# Reshaping a Helical Minibinder for an ABM Domain, One Edit at a Time

The binder in this tutorial covers a surface built mainly from two target helices and the loop residues beside them. The target is an ABM domain-containing protein from an unclassified Mycolicibacterium, and the sequence shown may be one domain of it. The binder is an 83-residue helical minibinder. All structures and binding outcomes here are computed predictions, not measurements.

Target sequence: MNMVTVLAHLRANRGEGEAVEQILTEIVSAARAFDGCIDVRVVRELDDSDQLVIIEKWRDRADFEKFAAVGAEHGPAAKLVKHLQKEPAIRFFEDANI

Starting binder sequence: SSKLTKDEQSAAAAHLYGSLIELFKKGSEEEQEKYLKENAEKIYKALEFLEEMAENEPISEGQKKMLEFIEKVVERLEEVLKQ

Modelled complex:
Amino acid sequence: MNMVTVLAHLRANRGEGEAVEQILTEIVSAARAFDGCIDVRVVRELDDSDQLVIIEKWRDRADFEKFAAVGAEHGPAAKLVKHLQKEPAIRFFEDANI
Amino acid sequence: SSKLTKDEQSAAAAHLYGSLIELFKKGSEEEQEKYLKENAEKIYKALEFLEEMAENEPISEGQKKMLEFIEKVVERLEEVLKQ
Repeated sequence: MNMVTVLAHLRANRGEGEAVEQILTEIVSAARAFDGCIDVRVVRELDDSDQLVIIEKWRDRADFEKFAAVGAEHGPAAKLVKHLQKEPAIRFFEDANI
Repeated sequence: SSKLTKDEQSAAAAHLYGSLIELFKKGSEEEQEKYLKENAEKIYKALEFLEEMAENEPISEGQKKMLEFIEKVVERLEEVLKQ
């Protein structure tokens, strides 16, 4: 099984990190109900509350991409764009087994 | 875009579920009623999809919780619509 780690970096508009976090609570709840999501957490940069990272583990990349595409078009993630300076930076990783 | 695949319907149900969970946790009664009225068709469609899926295949524990929750939301929606 090729589990995938996903890091999604979110740069909120100045002073809007809390608004982004509120929307992320909806997305996290949704992800946890979707078959293929193993784990999801949100972390806040210690010295910059407008910088957030969603740390995710998924069964495979395709499951994540299906979930995210629907969320961007029709779900709570569609609300994120107006609070972000730029599109989320999303990168995919496999375990390095160290 | 007028017809979603099964995977797209499953993802749409999950996103709706996430919004509903947070709405009932943090939203006022007025906000809850407004959201339910405005999204009634989407909520009914999600229930129909989840019930059909559960009849035709094994579902995960997360999907079971989602189905049970949305069933309760529909009960609440029907009460709201009677007002």

On the target, one helix offers T25, E26, A30 and A33, and the other offers K66, F67, V70 and G71, with F34 in a nearby loop. The middle of this surface is largely nonpolar, while its edges carry charge. Binder helix 1 does most of the work. A11 and A14 pack against F34, H15 sits among A30, F67, V70 and G71, D7 pairs with K66, and S19 and E22 reach E26. From helix 3, M66 touches A33.

Each candidate below changes the incumbent, meaning the best design so far. Try to guess each outcome before reading on.

## 1. A12L

A12 is on helix 1, and its small side chain made only slight contact with the target's V70. The edit swaps it for a larger nonpolar residue.

The edit is predicted to be beneficial, so A12L joined the incumbent. L12 packed against V70 and H74, probably because its longer side chain covers nonpolar surface that alanine could not reach.

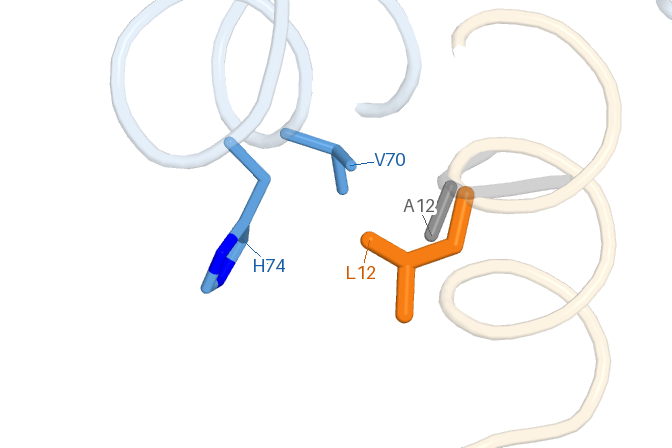
Close-up of A12L, with the old side chain in gray, the new one in orange and target residues V70 and H74 in blue. In every panel, a dashed line is a polar contact in that particular model; some don't hold up in repeat predictions, and the text doesn't count them.

## 2. L12F/A14L

This candidate enlarged two helix 1 positions. L12 packed on V70 and H74, and A14 rested against F34.

The pair is predicted to be strongly deleterious, and the incumbent was kept. The model no longer placed the binder with confidence, so there are no new contacts to interpret. Crowding is a plausible cause, but the two edits cannot be separated.

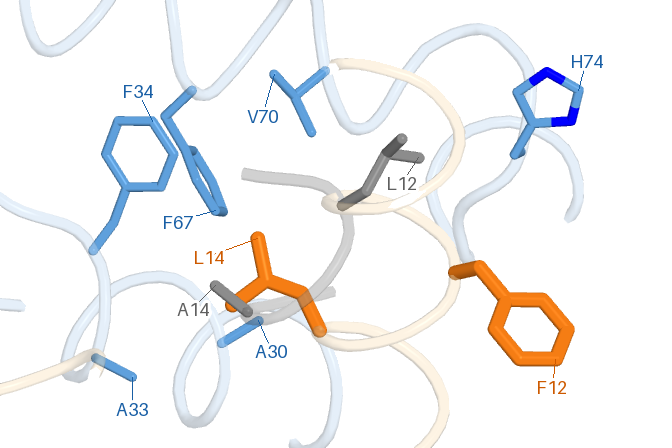
Close-up of L12F/A14L with target residues A30, A33, F34, F67, V70 and H74.

## 3. H15W/M66A

H15, in the middle of helix 1, packed on A30, F67, V70 and G71, and its side chain hydrogen-bonded to the backbone of F67 and G71. M66, on helix 3, packed on A33.

Together the edits are expected to enhance affinity by a large margin, and both were carried forward. W15 kept the hydrogen bond to the F67 backbone, lost the one to G71, and spread its packing to I27, G75 and P76. A66 kept only a trace of contact with A33. The broad aromatic surface of tryptophan likely suits this nonpolar patch, though M66A was never tested alone.

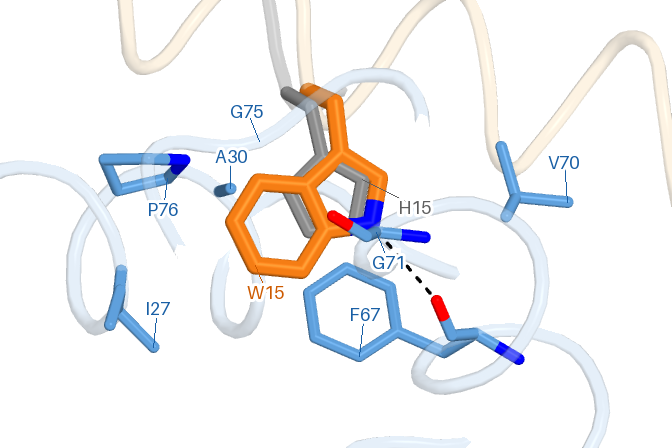
Close-up of H15W with target residues I27, A30, F67, V70, G71, G75 and P76.

## 4. K82A

K82 lies near the end of helix 3 and had no steady contact with the target. The edit removes its long, charged side chain.

It is predicted to be neutral, and the incumbent stayed in place. A82 made no steady contact either, which fits a position outside the interface.

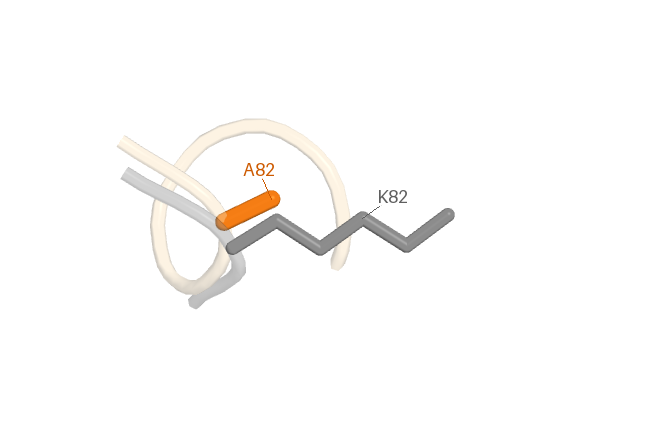
Close-up of K82A, where no target residue is close enough to be drawn.

## 5. S19R/K26L

Both positions are on helix 1. S19 hydrogen-bonded to E26 of the target, while K26 only grazed Q22 and T25.

The pair is predicted to be beneficial, and both edits entered the incumbent. R19 packed on E26 and L26 packed on Q22, while the binder's E22 now sat close to the like-charged E26. A positive residue beside E26 is a reasonable explanation for the gain, but the share owed to K26L is unknown.

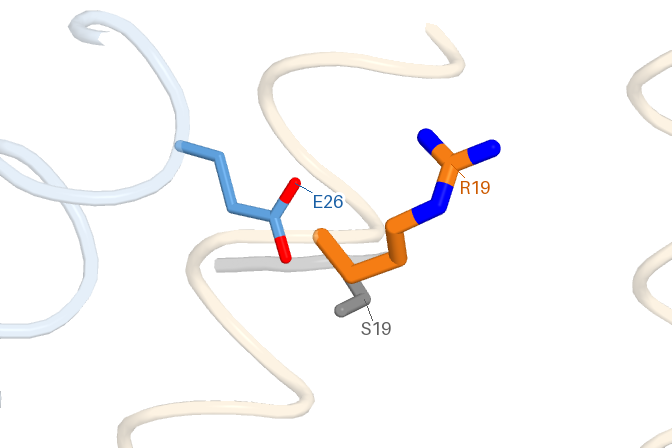
Close-up of S19R with target residue E26.

## 6. G18F/R19S

G18, on helix 1, lightly touched E26, S29 and A30. Its neighbor R19 packed on E26.

This combination is expected to reduce affinity severely, so the incumbent was unchanged. The predicted binding pose lost its confidence. Phenylalanine may be too bulky where glycine runs close to the target, although the loss of R19 could also contribute.

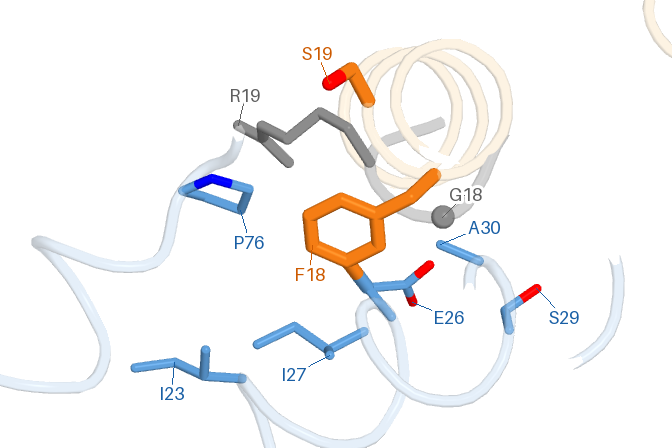
Close-up of G18F/R19S with target residues I23, E26, I27, S29, A30 and P76.

## 7. E8R/A14R

Here two helix 1 residues became arginine. E8 had only marginal contact with V70, whereas A14 packed on A33 and F34.

The candidate is predicted to be strongly deleterious and was set aside. No trustworthy placement remained. A long, charged side chain at position 14 would be a poor match for nonpolar A33 and F34, but E8R came with it and may share the blame.

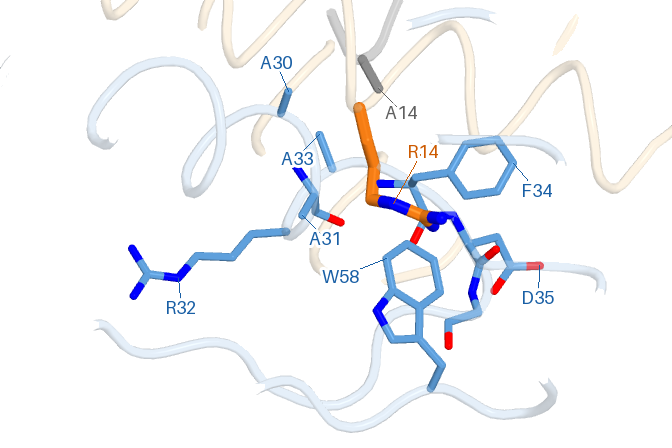
Close-up of A14R, laid onto the earlier design's pose, with target residues including A30, A33, F34 and D35.

## 8. W15H/Q63E

This candidate restored the original histidine at position 15, where W15 packed on I27, A30, F67, V70, G71, G75 and P76 and bonded to the F67 backbone. It also changed Q63, a helix 3 residue packed on D35.

The result is predicted to be strongly deleterious, leaving the incumbent as it was. The model could not settle on a pose. Losing tryptophan's large nonpolar surface is a likely factor, and placing a negative residue near D35 may have added to the harm.

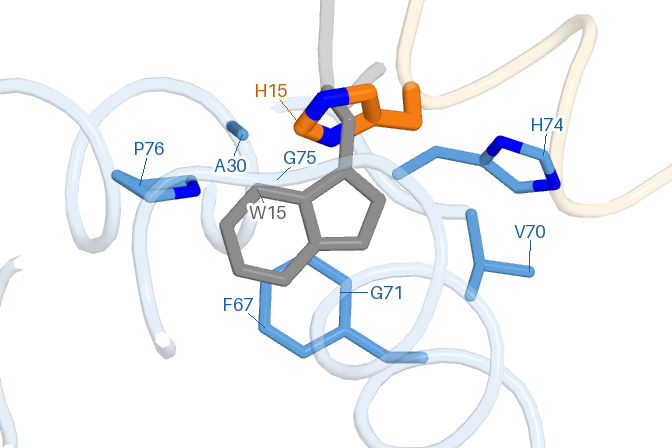
Close-up of W15H with target residues A30, F67, V70, G71, H74, G75 and P76.

## 9. A14W/G62M

A14 packed on A33 and F34. G62, on helix 3, just brushed R32 and A33.

The pair is expected to reduce affinity, and the incumbent held. W14 packed on the same two residues as alanine, M62 packed on R32, and Q63 gained hydrogen bonds to D35 and the A33 backbone. D7, however, lost its contact with K66. The added bulk may have disturbed the fit, since extra contacts did not bring a better prediction.

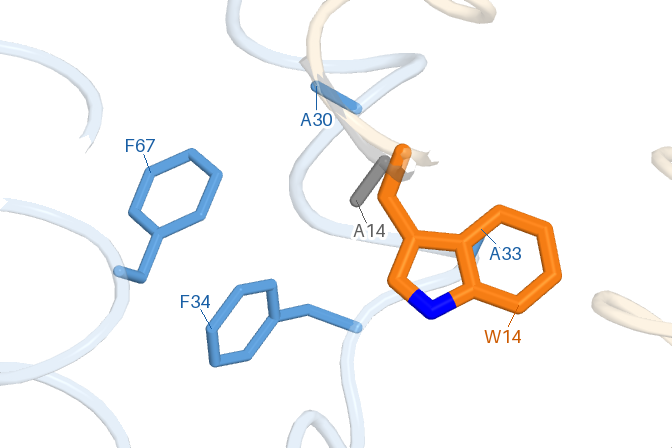
Close-up of A14W with target residues A30, A33, F34 and F67.

## 10. R19K

R19 packed on E26. This single edit exchanges one positively charged residue for another.

It is predicted to be neutral, so R19 remained. K19 also packed on E26, and the shared positive charge probably explains why little changed.

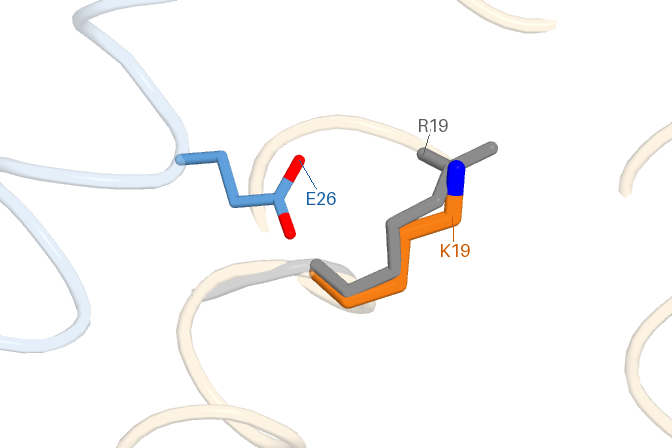
Close-up of R19K with target residue E26.

## 11. G18N/Q63F

G18 lightly touched E26, S29 and A30, and Q63 packed on D35. The edits introduced a modest polar side chain at the first position and a large aromatic one at the second.

Together they are predicted to be strongly deleterious, and neither was kept. Confidence in the pose collapsed. Any side chain may be hard to fit at position 18, while phenylalanine offers nothing polar to D35. The pairing leaves both explanations open.

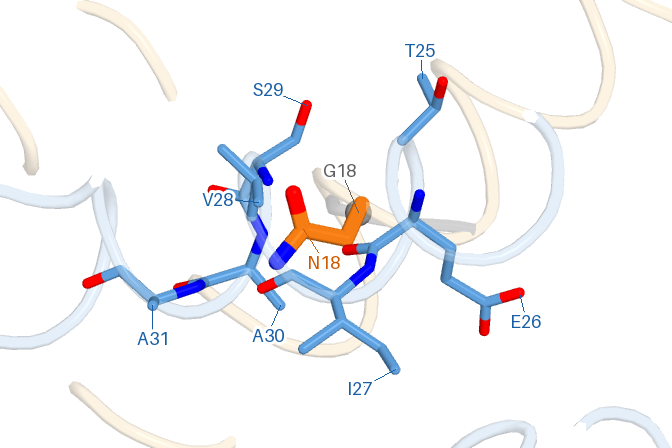
Close-up of G18N, laid onto the earlier design's pose, with target residues including E26, S29 and A30.

## 12. L26N/Q63K

L26 packed on Q22 from helix 1, and Q63 packed on D35 from helix 3.

The candidate is predicted to be neutral, and the incumbent was retained. N26 still packed on Q22. K63 formed a salt bridge with D35, and S60 gained a hydrogen bond to the same residue. Opposite charges explain the new bridge, but it brought no predicted net gain.

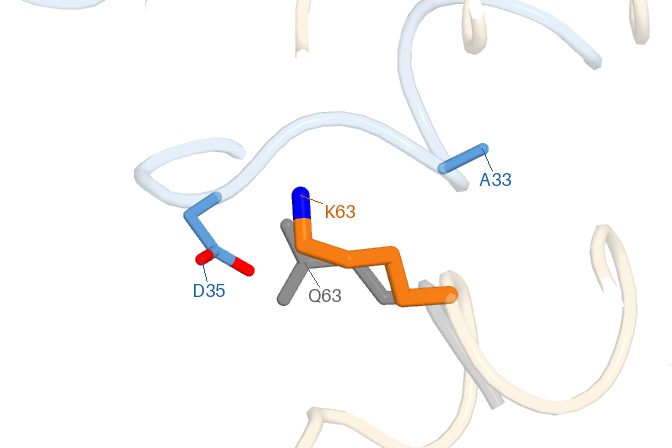
Close-up of Q63K with target residues A33 and D35.

## 13. S10Y/L12E

S10 packed on F34, and L12 on V70 and H74. Both are on helix 1.

The pair is expected to reduce affinity, so the incumbent stood. Y10 and E12 touched the same target residues as before, and E22 gained a salt bridge with K79. A charged glutamate is probably a poorer partner for nonpolar V70 than leucine, though the effect of S10Y is not isolated.

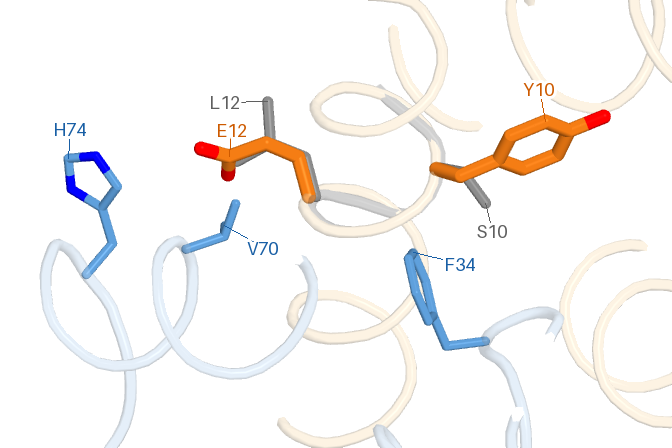
Close-up of S10Y/L12E with target residues F34, V70 and H74.

## 14. E22H

E22 packed on T25 and E26, with its negative charge close to that of E26. The edit removes that negative charge.

It is predicted to be neutral, and E22 stayed. H22 packed on E26 and its side chain hydrogen-bonded to the Q22 backbone, while R19 bonded to the H74 backbone. The contacts do not show why relieving the like-charge approach failed to help.

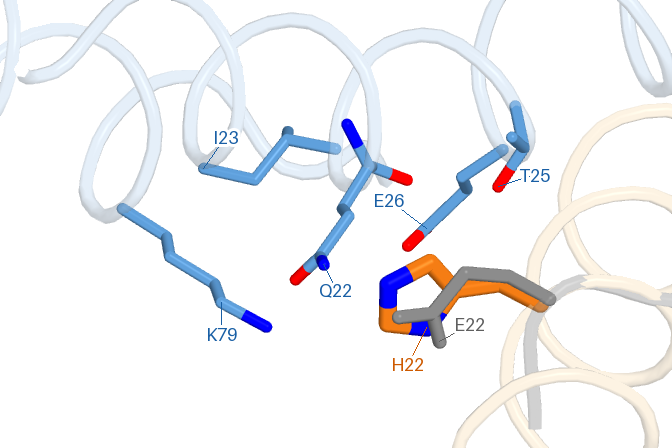
Close-up of E22H with target residues Q22, I23, T25, E26 and K79.

## 15. R19S/Q63E

R19 packed on E26, and Q63 packed on D35. This candidate restored the original serine at position 19 and put a negative charge at 63.

It is predicted to be deleterious, and the incumbent was kept. S19 packed on E26 and hydrogen-bonded to it, and E22 gained a salt bridge with K79, but E63 sat close to like-charged D35. Less favorable charge pairing at either site could account for the loss.

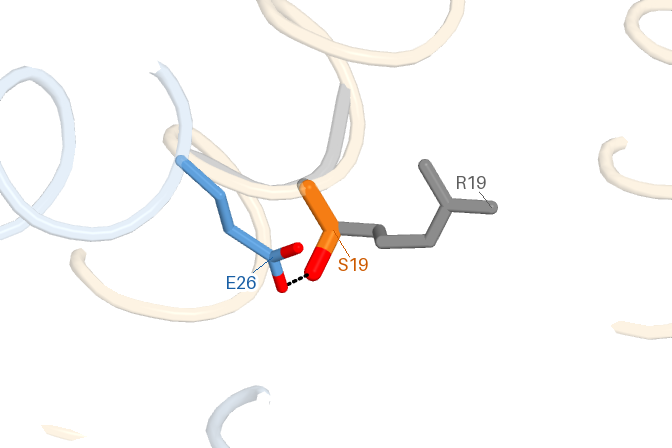
Close-up of R19S with target residue E26.

## 16. E8I/G62I

E8 made slight contact with V70, and G62 with R32 and A33. Both became isoleucine.

The pair is expected to reduce affinity, and the incumbent was unchanged. I8 had no steady contact, whereas I62 packed on R32 and A33. The contacts alone do not explain the decline.

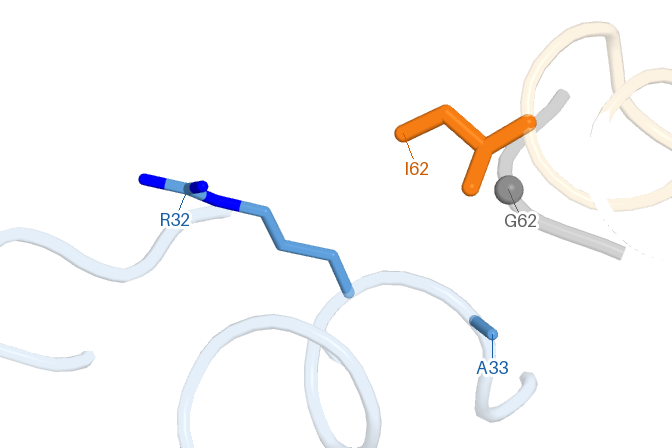
Close-up of G62I with target residues R32 and A33.

## The final design

The overall best is the incumbent established by candidate 5. It carries A12L, H15W, S19R, K26L and M66A, and is predicted to be far better than the starting design.

Final binder sequence: SSKLTKDEQSALAAWLYGRLIELFKLGSEEEQEKYLKENAEKIYKALEFLEEMAENEPISEGQKKALEFIEKVVERLEEVLKQ

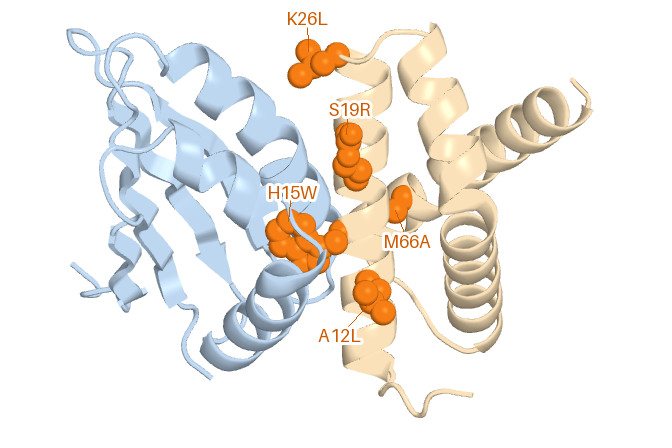
The whole final complex, with the target in pale blue, the binder in pale orange and the side chains that differ from the start as orange spheres.

## What this target wants from a binder

The predictions favor a nonpolar center on helix 1. Position 15 carries much of the interface and favors a large aromatic residue, tryptophan, over histidine. Position 12 favors leucine against V70 and H74; phenylalanine and glutamate appeared only in losing pairs. Position 14 is best left as alanine beside A33 and F34, since leucine, arginine and tryptophan all came in candidates that fared worse.

At the edge, position 19 favors a positive side chain near E26, and arginine and lysine are predicted to be equivalent. Position 63 should avoid glutamate near D35. Glutamine and lysine both look acceptable there, while phenylalanine is doubtful. Glycine is the safer choice at 18 and 62, although every replacement was tested alongside another edit.

The broader lesson is to match nonpolar surface with well-fitted nonpolar side chains, place positive charge near E26, and avoid adding bulk where the helices already sit close. More contacts did not always mean a better prediction.